The target was a DUF1810 domain-containing protein from Pseudomonadota, with this sequence: MTDSLNRFVEAQDASYEMALREIQNGRKQSHWMWYIFPQLRGLGHSSTSVYFGIRDRAEAQDYLNHPVLGPRLQQITKAVLDSGQSVLSLFGSIDALKFSSCMTLFAAITDENSVFAEALSRITATDQKTLKMLHLTD

Its binding site lay across several helices and neighboring loops, mixing aromatic and charged side chains. Facing the site was a helical minibinder of 76 residues, which began as: DEEEMSEEELSDFLDGVWGAVNAVMRRLKKHREAKNVKKSSKAEVLKFIRQVVKEMGMNEREVKVLVKLVKELASQ

In silico complex, binder last:
Amino acid sequence: MTDSLNRFVEAQDASYEMALREIQNGRKQSHWMWYIFPQLRGLGHSSTSVYFGIRDRAEAQDYLNHPVLGPRLQQITKAVLDSGQSVLSLFGSIDALKFSSCMTLFAAITDENSVFAEALSRITATDQKTLKMLHLTD
Amino acid sequence: DEEEMSEEELSDFLDGVWGAVNAVMRRLKKHREAKNVKKSSKAEVLKFIRQVVKEMGMNEREVKVLVKLVKELASQ
Repeated sequence: MTDSLNRFVEAQDASYEMALREIQNGRKQSHWMWYIFPQLRGLGHSSTSVYFGIRDRAEAQDYLNHPVLGPRLQQITKAVLDSGQSVLSLFGSIDALKFSSCMTLFAAITDENSVFAEALSRITATDQKTLKMLHLTD
Repeated sequence: DEEEMSEEELSDFLDGVWGAVNAVMRRLKKHREAKNVKKSSKAEVLKFIRQVVKEMGMNEREVKVLVKLVKELASQ
């Protein structure tokens, strides 16, 4: 793993379990979206959104291969799927779009059986801007 | 009051600030563990705040809130 991914580990150390519990309770209530469901860099414009943006496909692959970050993303995405809530109800309209962007990014680097592909098929839609930035046209 | 933020702007602002708080607090914790001490000095708190502010490119409004939250949390 690289030192660049440490920015996510730092942000998540005190917040991941809280984020997981909020999703399991059916509603996001605190502020953690950018570093729990990261999206590709370039979709947000603030310096802090750039800081927590995934740089490219290679970093997304490193994120999933990371011994802490990868399992966490898979676990919390499964918690969203198991919540029984719509993405809008769970996240609100602003963060529902961030969730879609995150699922699109990670589905693009995994197979059709991944939890991310499942999320796109069942509860959210593909973010076409993310696909364009990855140079994918499907 | 002095400035109004939309719900979206406030949500994004708070995501950034809490990401920074988490980073500072974790660095302080690891620094205390490395030194085998129970409390961080004011100088150490300010050092890590400055590091995180620079790394994230935080603006003045974000920094003001970060400093307030970290000082409150570090005094506990």

The binder's first helix ran from target I94 and K98, past target H31 to Y35, to the acidic target residues E10 and D13. The end of its second helix and the following loop met target S47, Y51 and F52. All structures and outcomes described here were predicted by computation, and none was measured in an experiment. Each variant was compared with the parent sequence, meaning the best design up to that point.

Replacing E with P at position 60, in the binder's third helix, left the ranking about the same. Neither residue kept in contact with the target, and the replacement was not retained.

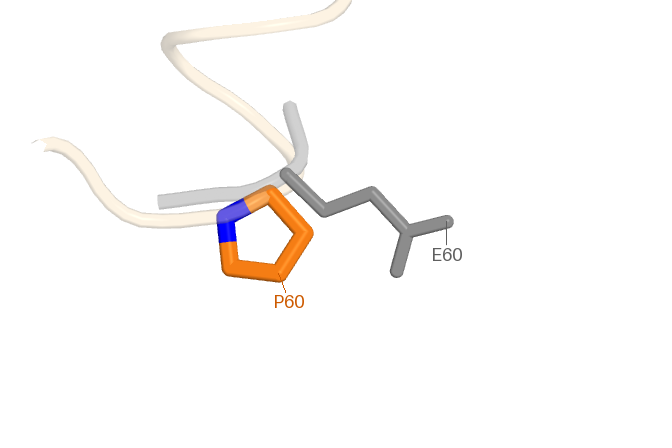
E to P at binder position 60, with no target residue near enough to draw; close-ups show old side chains in gray, new ones in orange and target residues in blue. Here and below, any dashes link polar atoms that lie close in one sampled model; the discussion ignores those that don't recur across predictions.

The variant with G to L at position 16, in the first helix, ranked far better and became the parent sequence. Glycine had only grazed target W34 and T48, whereas leucine rested against T48. Leucine probably filled empty space, and it also favors a helix more than flexible glycine does. Nearby, binder E7 gained contact with target I94, and binder D12 traded packing on target W34 for hydrogen bonds to W34 and S46. Binder D15 lost its salt bridge to target K98 but also escaped the like charge of target D95.

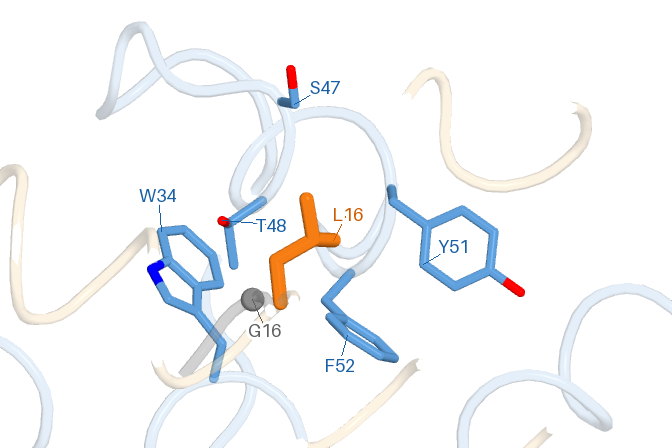
G to L at binder position 16, with target W34, S47, T48, Y51 and F52.

L to I at position 14, in the same helix, scored far below the parent sequence. Both side chains lay against target H31, but other contacts disappeared: binder S11 with target K98, binder D15 with target M33, and binder W18 with H31. Isoleucine branches right beside the backbone, which may have disturbed the fit of the helix.

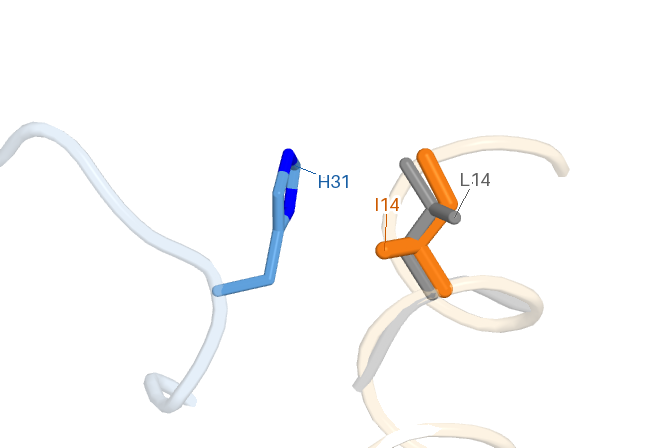
L to I at binder position 14, beside target H31.

With A to Y at position 23, farther along the first helix, the design ranked far worse. Alanine had sat against target E10. Tyrosine also reached target R7, A11 and Y51, hydrogen bonding to Y51 and the R7 backbone, but binder N22 lost its packing against A11. The bulky ring may have wedged apart a close fit, at a cost its added contacts could not repay.

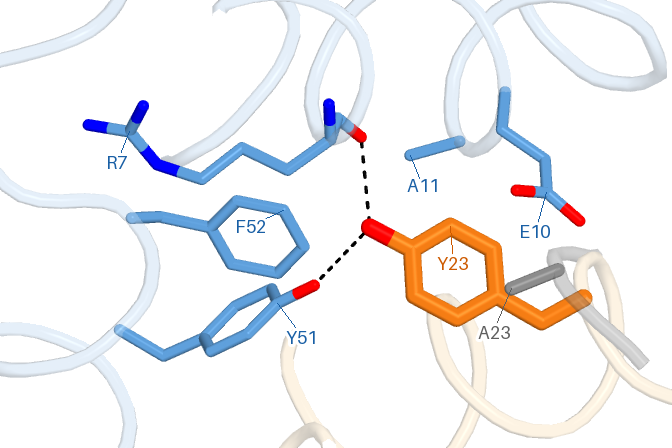
A to Y at binder position 23, among target R7, E10, A11, Y51 and F52.

L to Y at position 14 scored level with the parent sequence, so leucine stayed. Tyrosine leaned on target H31 as leucine had, suggesting that there was room for a ring but no reward for it.

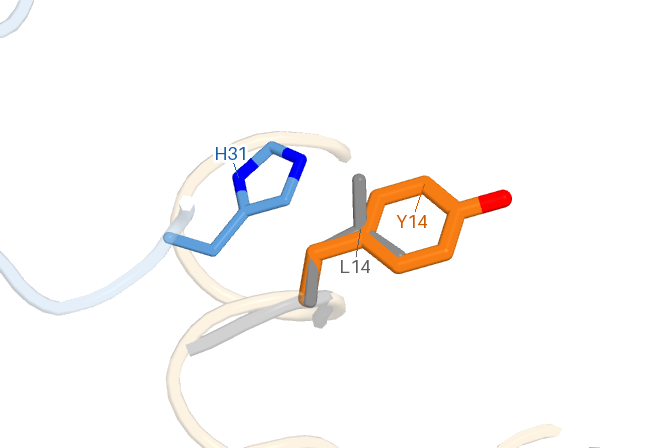
L to Y at binder position 14, next to target H31.

A variant carrying D to Y at position 15, in the first helix, ranked far worse. Aspartate had nestled against target W32, M33 and W34 and hydrogen bonded to their backbone, a role that suits a compact carboxylate able to accept bonds from backbone NH groups. With tyrosine, the binder could not be placed reliably, so its new contacts were unknown. The ring probably could not fit the same niche.

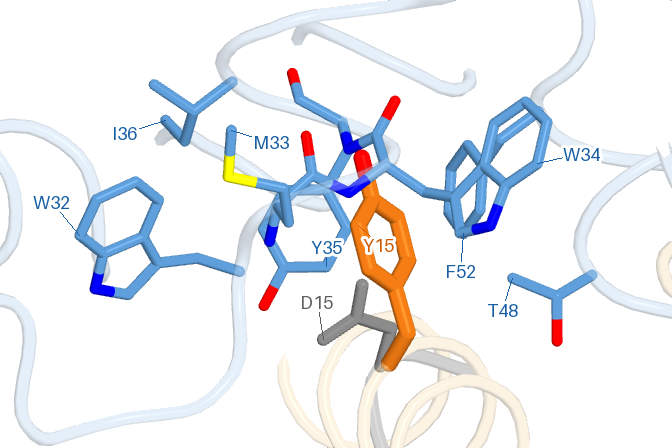
D to Y at binder position 15, overlaid on the parent's pose, with target residues including W32, M33, W34 and Y35.

E to W at position 55, in the second helix, scored below the parent sequence. Glutamate had been close to the like charge of target E10, while tryptophan only brushed target Y51. Binder N22 gained a hydrogen bond to target S15, and binder M56 gained contact with target F52. These seemingly helpful changes did not explain the decline.

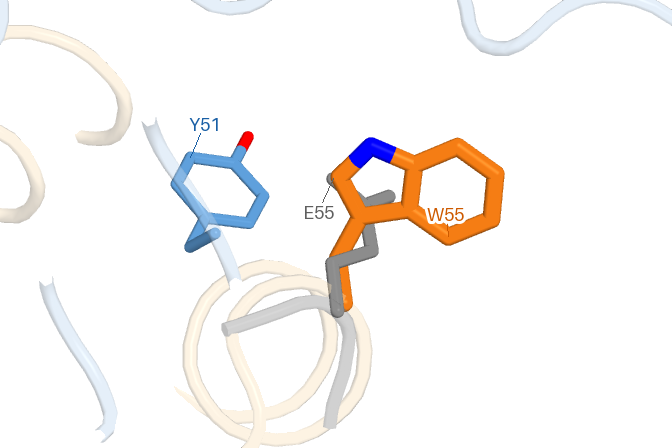
E to W at binder position 55, with target Y51.

Changing D to N at position 15 made the design rank far worse. Asparagine touched target H31 and W34 and kept the bonds to the M33 and W34 backbone, but not to that of W32. Hydrogen bonds from binder S11 to target K98 and from binder N22 to target Y35 also vanished. Asparagine is about the size of aspartate but is neutral and swaps an acceptor oxygen for a donor group, so this niche seemed to need the carboxylate itself.

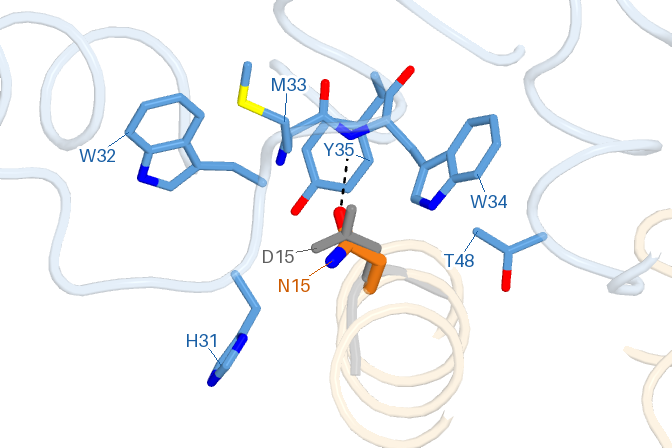
D to N at binder position 15, with target H31 through Y35 and T48.

The replacement of N with K at position 22, in the first helix, scored far below the parent sequence. Asparagine had lain against target A11, hydrogen bonding to its backbone and to target Y35. No dependable arrangement of the complex emerged with lysine. A long, charged side chain that only donates hydrogen bonds presumably could not reproduce the short amide's bridge.

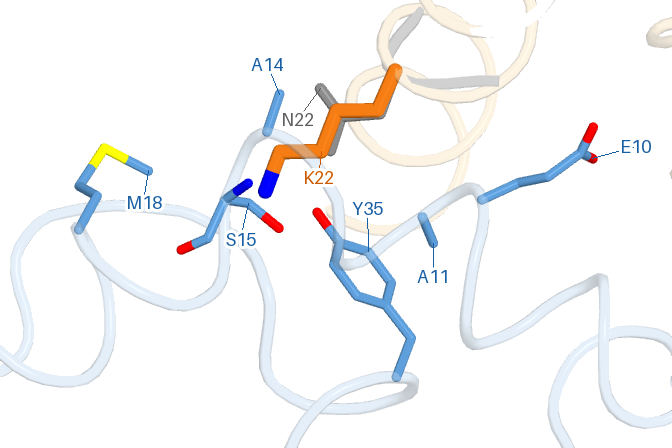
N to K at binder position 22, overlaid on the parent's pose, with target residues including A11, S15 and Y35.

R to Y at position 26, late in the first helix, ranked better, and this variant became the parent sequence. Tyrosine preserved arginine's packing against target E10 and D13 while giving up its salt bridge to D13. Binder K29 now paired with D13 instead, and binder E55 no longer sat near E10. The gain may have come from a ring covering this surface while a neighbor supplied the positive charge.

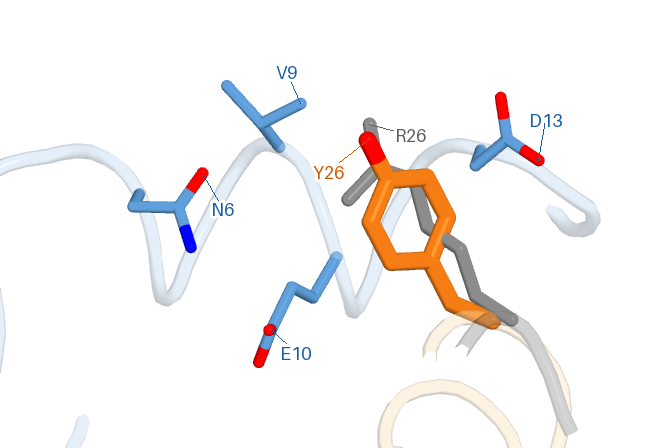
R to Y at binder position 26, with target N6, V9, E10 and D13.

Against this parent sequence, D to F at position 15 ranked far worse. The binder's placement became uncertain. Phenylalanine's side chain has no way to make aspartate's hydrogen bonds to the backbone of target W32 to W34, which again pointed to a need for the carboxylate.

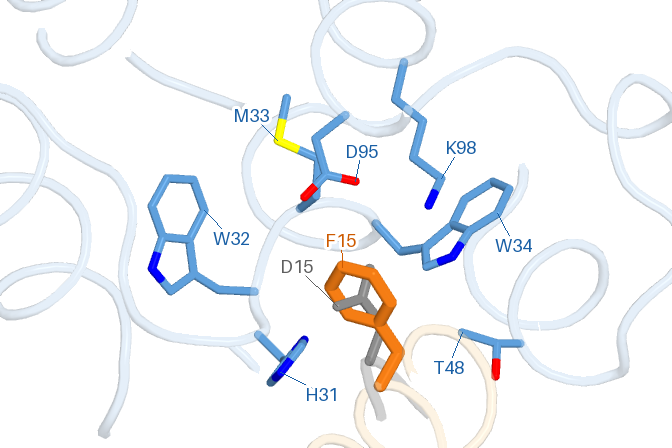
D to F at binder position 15, with target H31 through W34, T48, D95 and K98.

W to Q at position 18, in the first helix, made little difference to the ranking and was not kept. Tryptophan had rested on target H31, whereas glutamine merely skimmed target S15, H31 and Y35. Binder N22 gained a hydrogen bond to S15, and the backbone of binder G57 lost its bond to target S47. The large ring appeared dispensable despite its place at the interface.

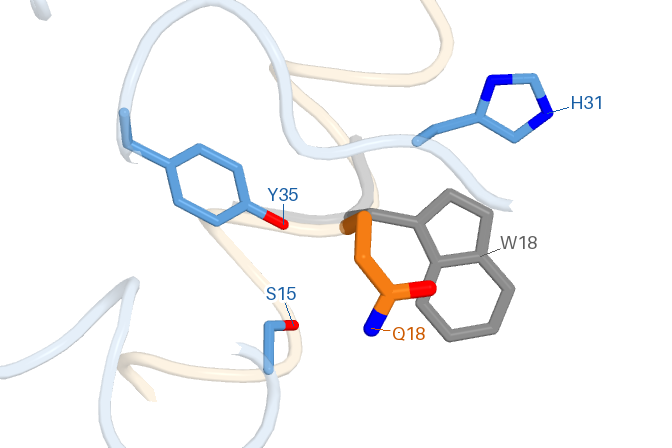
W to Q at binder position 18, near target S15, H31 and Y35.

L to Y at position 14, now in a binder carrying Y26, again scored on a par with the parent sequence. Contact with target H31 persisted, and leucine was retained.

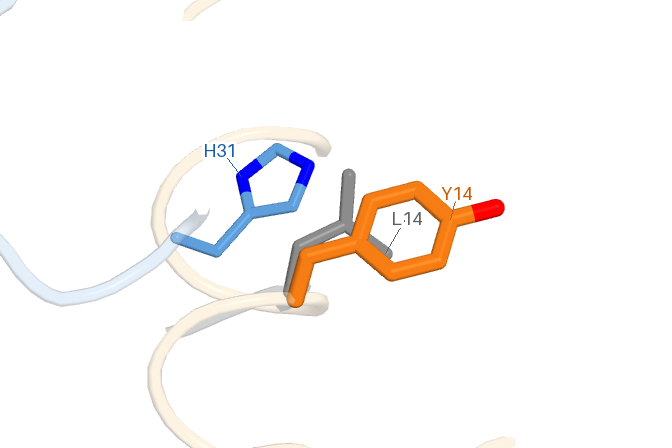
L to Y at binder position 14, shown with target H31.

After A to L at position 74, in the third helix, the ranking was essentially unchanged. Neither side chain engaged the target steadily, so the extra hydrophobic bulk apparently had nothing to offer the interface. Alanine stayed.

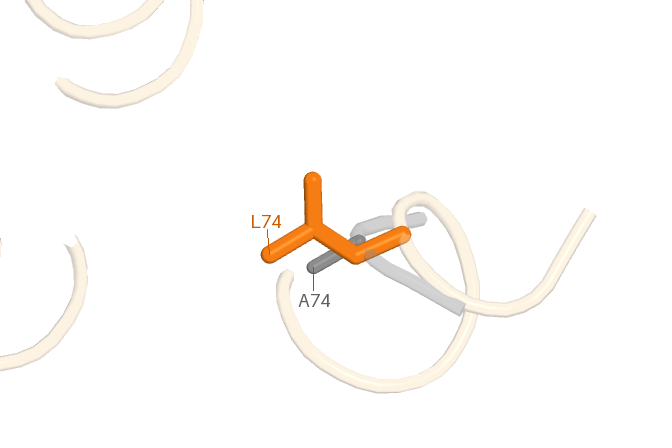
A to L at binder position 74, with no target residue close enough to show.

The variant with N to V at position 22 scored far below the parent sequence. Valine touched target A11 and A14 but lacked the hydrogen bonds to the A11 backbone and target Y35, and binder A23 lost contact with target E10. Nonpolar packing seemed a poor substitute for asparagine's polar bridge, and valine's low preference for helices may have added to the cost.

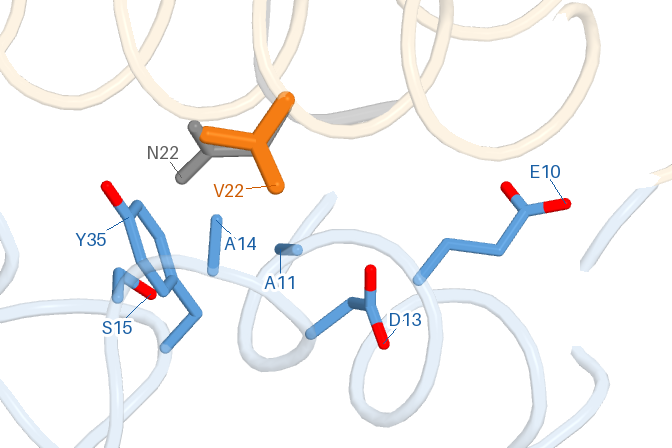
N to V at binder position 22, with target residues including E10, A11, A14 and Y35.

L to K at position 73, in the third helix, ranked alongside the parent sequence and was not adopted. Neither residue had a lasting target contact. The backbone bond from binder G57 to target S47 disappeared, again without evident cost.

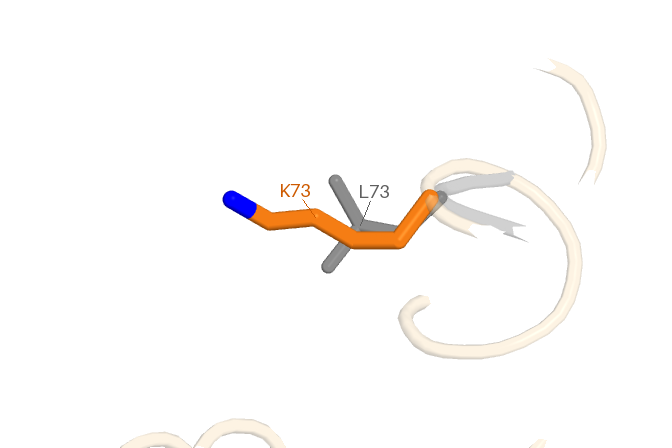
L to K at binder position 73, with no target residue within drawing range.

E to I at position 44, in the second helix, also scored about the same and was set aside. The position made no consistent contact with the target, whether charged or hydrophobic.

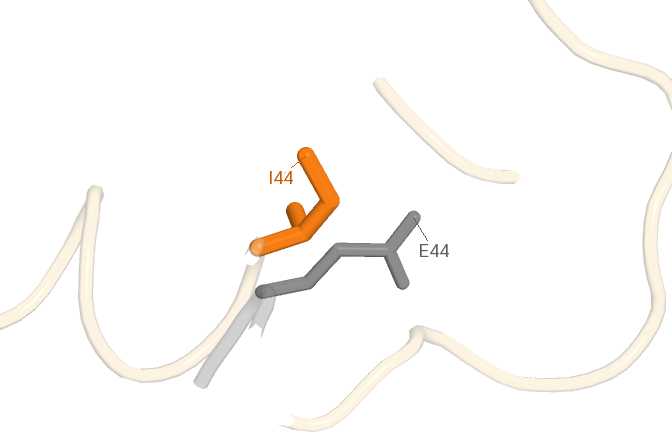
E to I at binder position 44, with no target residue near enough to appear.

The best design overall combined G to L at position 16 with R to Y at position 26, and it ranked far better than the starting design. Its interface was predicted with confidence, and its sequence was: DEEEMSEEELSDFLDLVWGAVNAVMYRLKKHREAKNVKKSSKAEVLKFIRQVVKEMGMNEREVKVLVKLVKELASQ

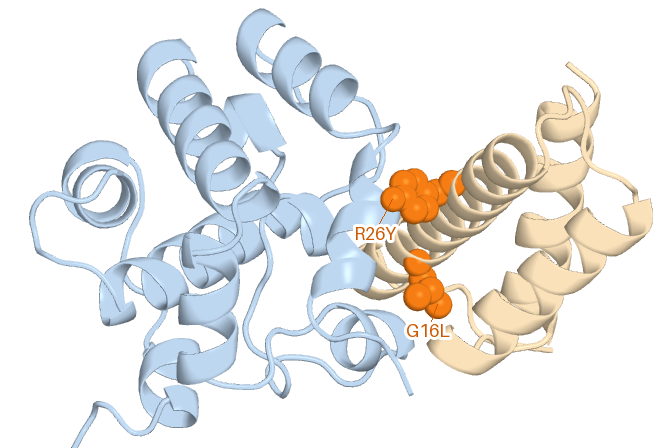
The final complex, with the target in pale blue, the binder in pale orange and the changed side chains, L16 and Y26, as orange spheres.

Taken together, the predictions favored a binder whose first helix carried the interface through short, precisely placed polar side chains: aspartate at position 15 against the backbone of target W32 to W34, and asparagine at position 22 between target A11 and Y35. Around these, they favored leucine at position 16 against target T48, a small residue at position 23, and tyrosine at position 26 over target E10 and D13. Binder R27 and K29 paired with those acids, and binder D12 bonded to target W34, S46 and K98, although these binder positions were never varied.

The predictions disfavored aromatic rings or even asparagine at position 15, lysine or valine at 22, tyrosine at 23, isoleucine at 14 and tryptophan at 55. They tolerated tyrosine at 14, glutamine at 18 and the replacements tried away from the interface. Added packing appeared worthwhile only where it preserved the close fit and hydrogen bonds of binder D15 and N22.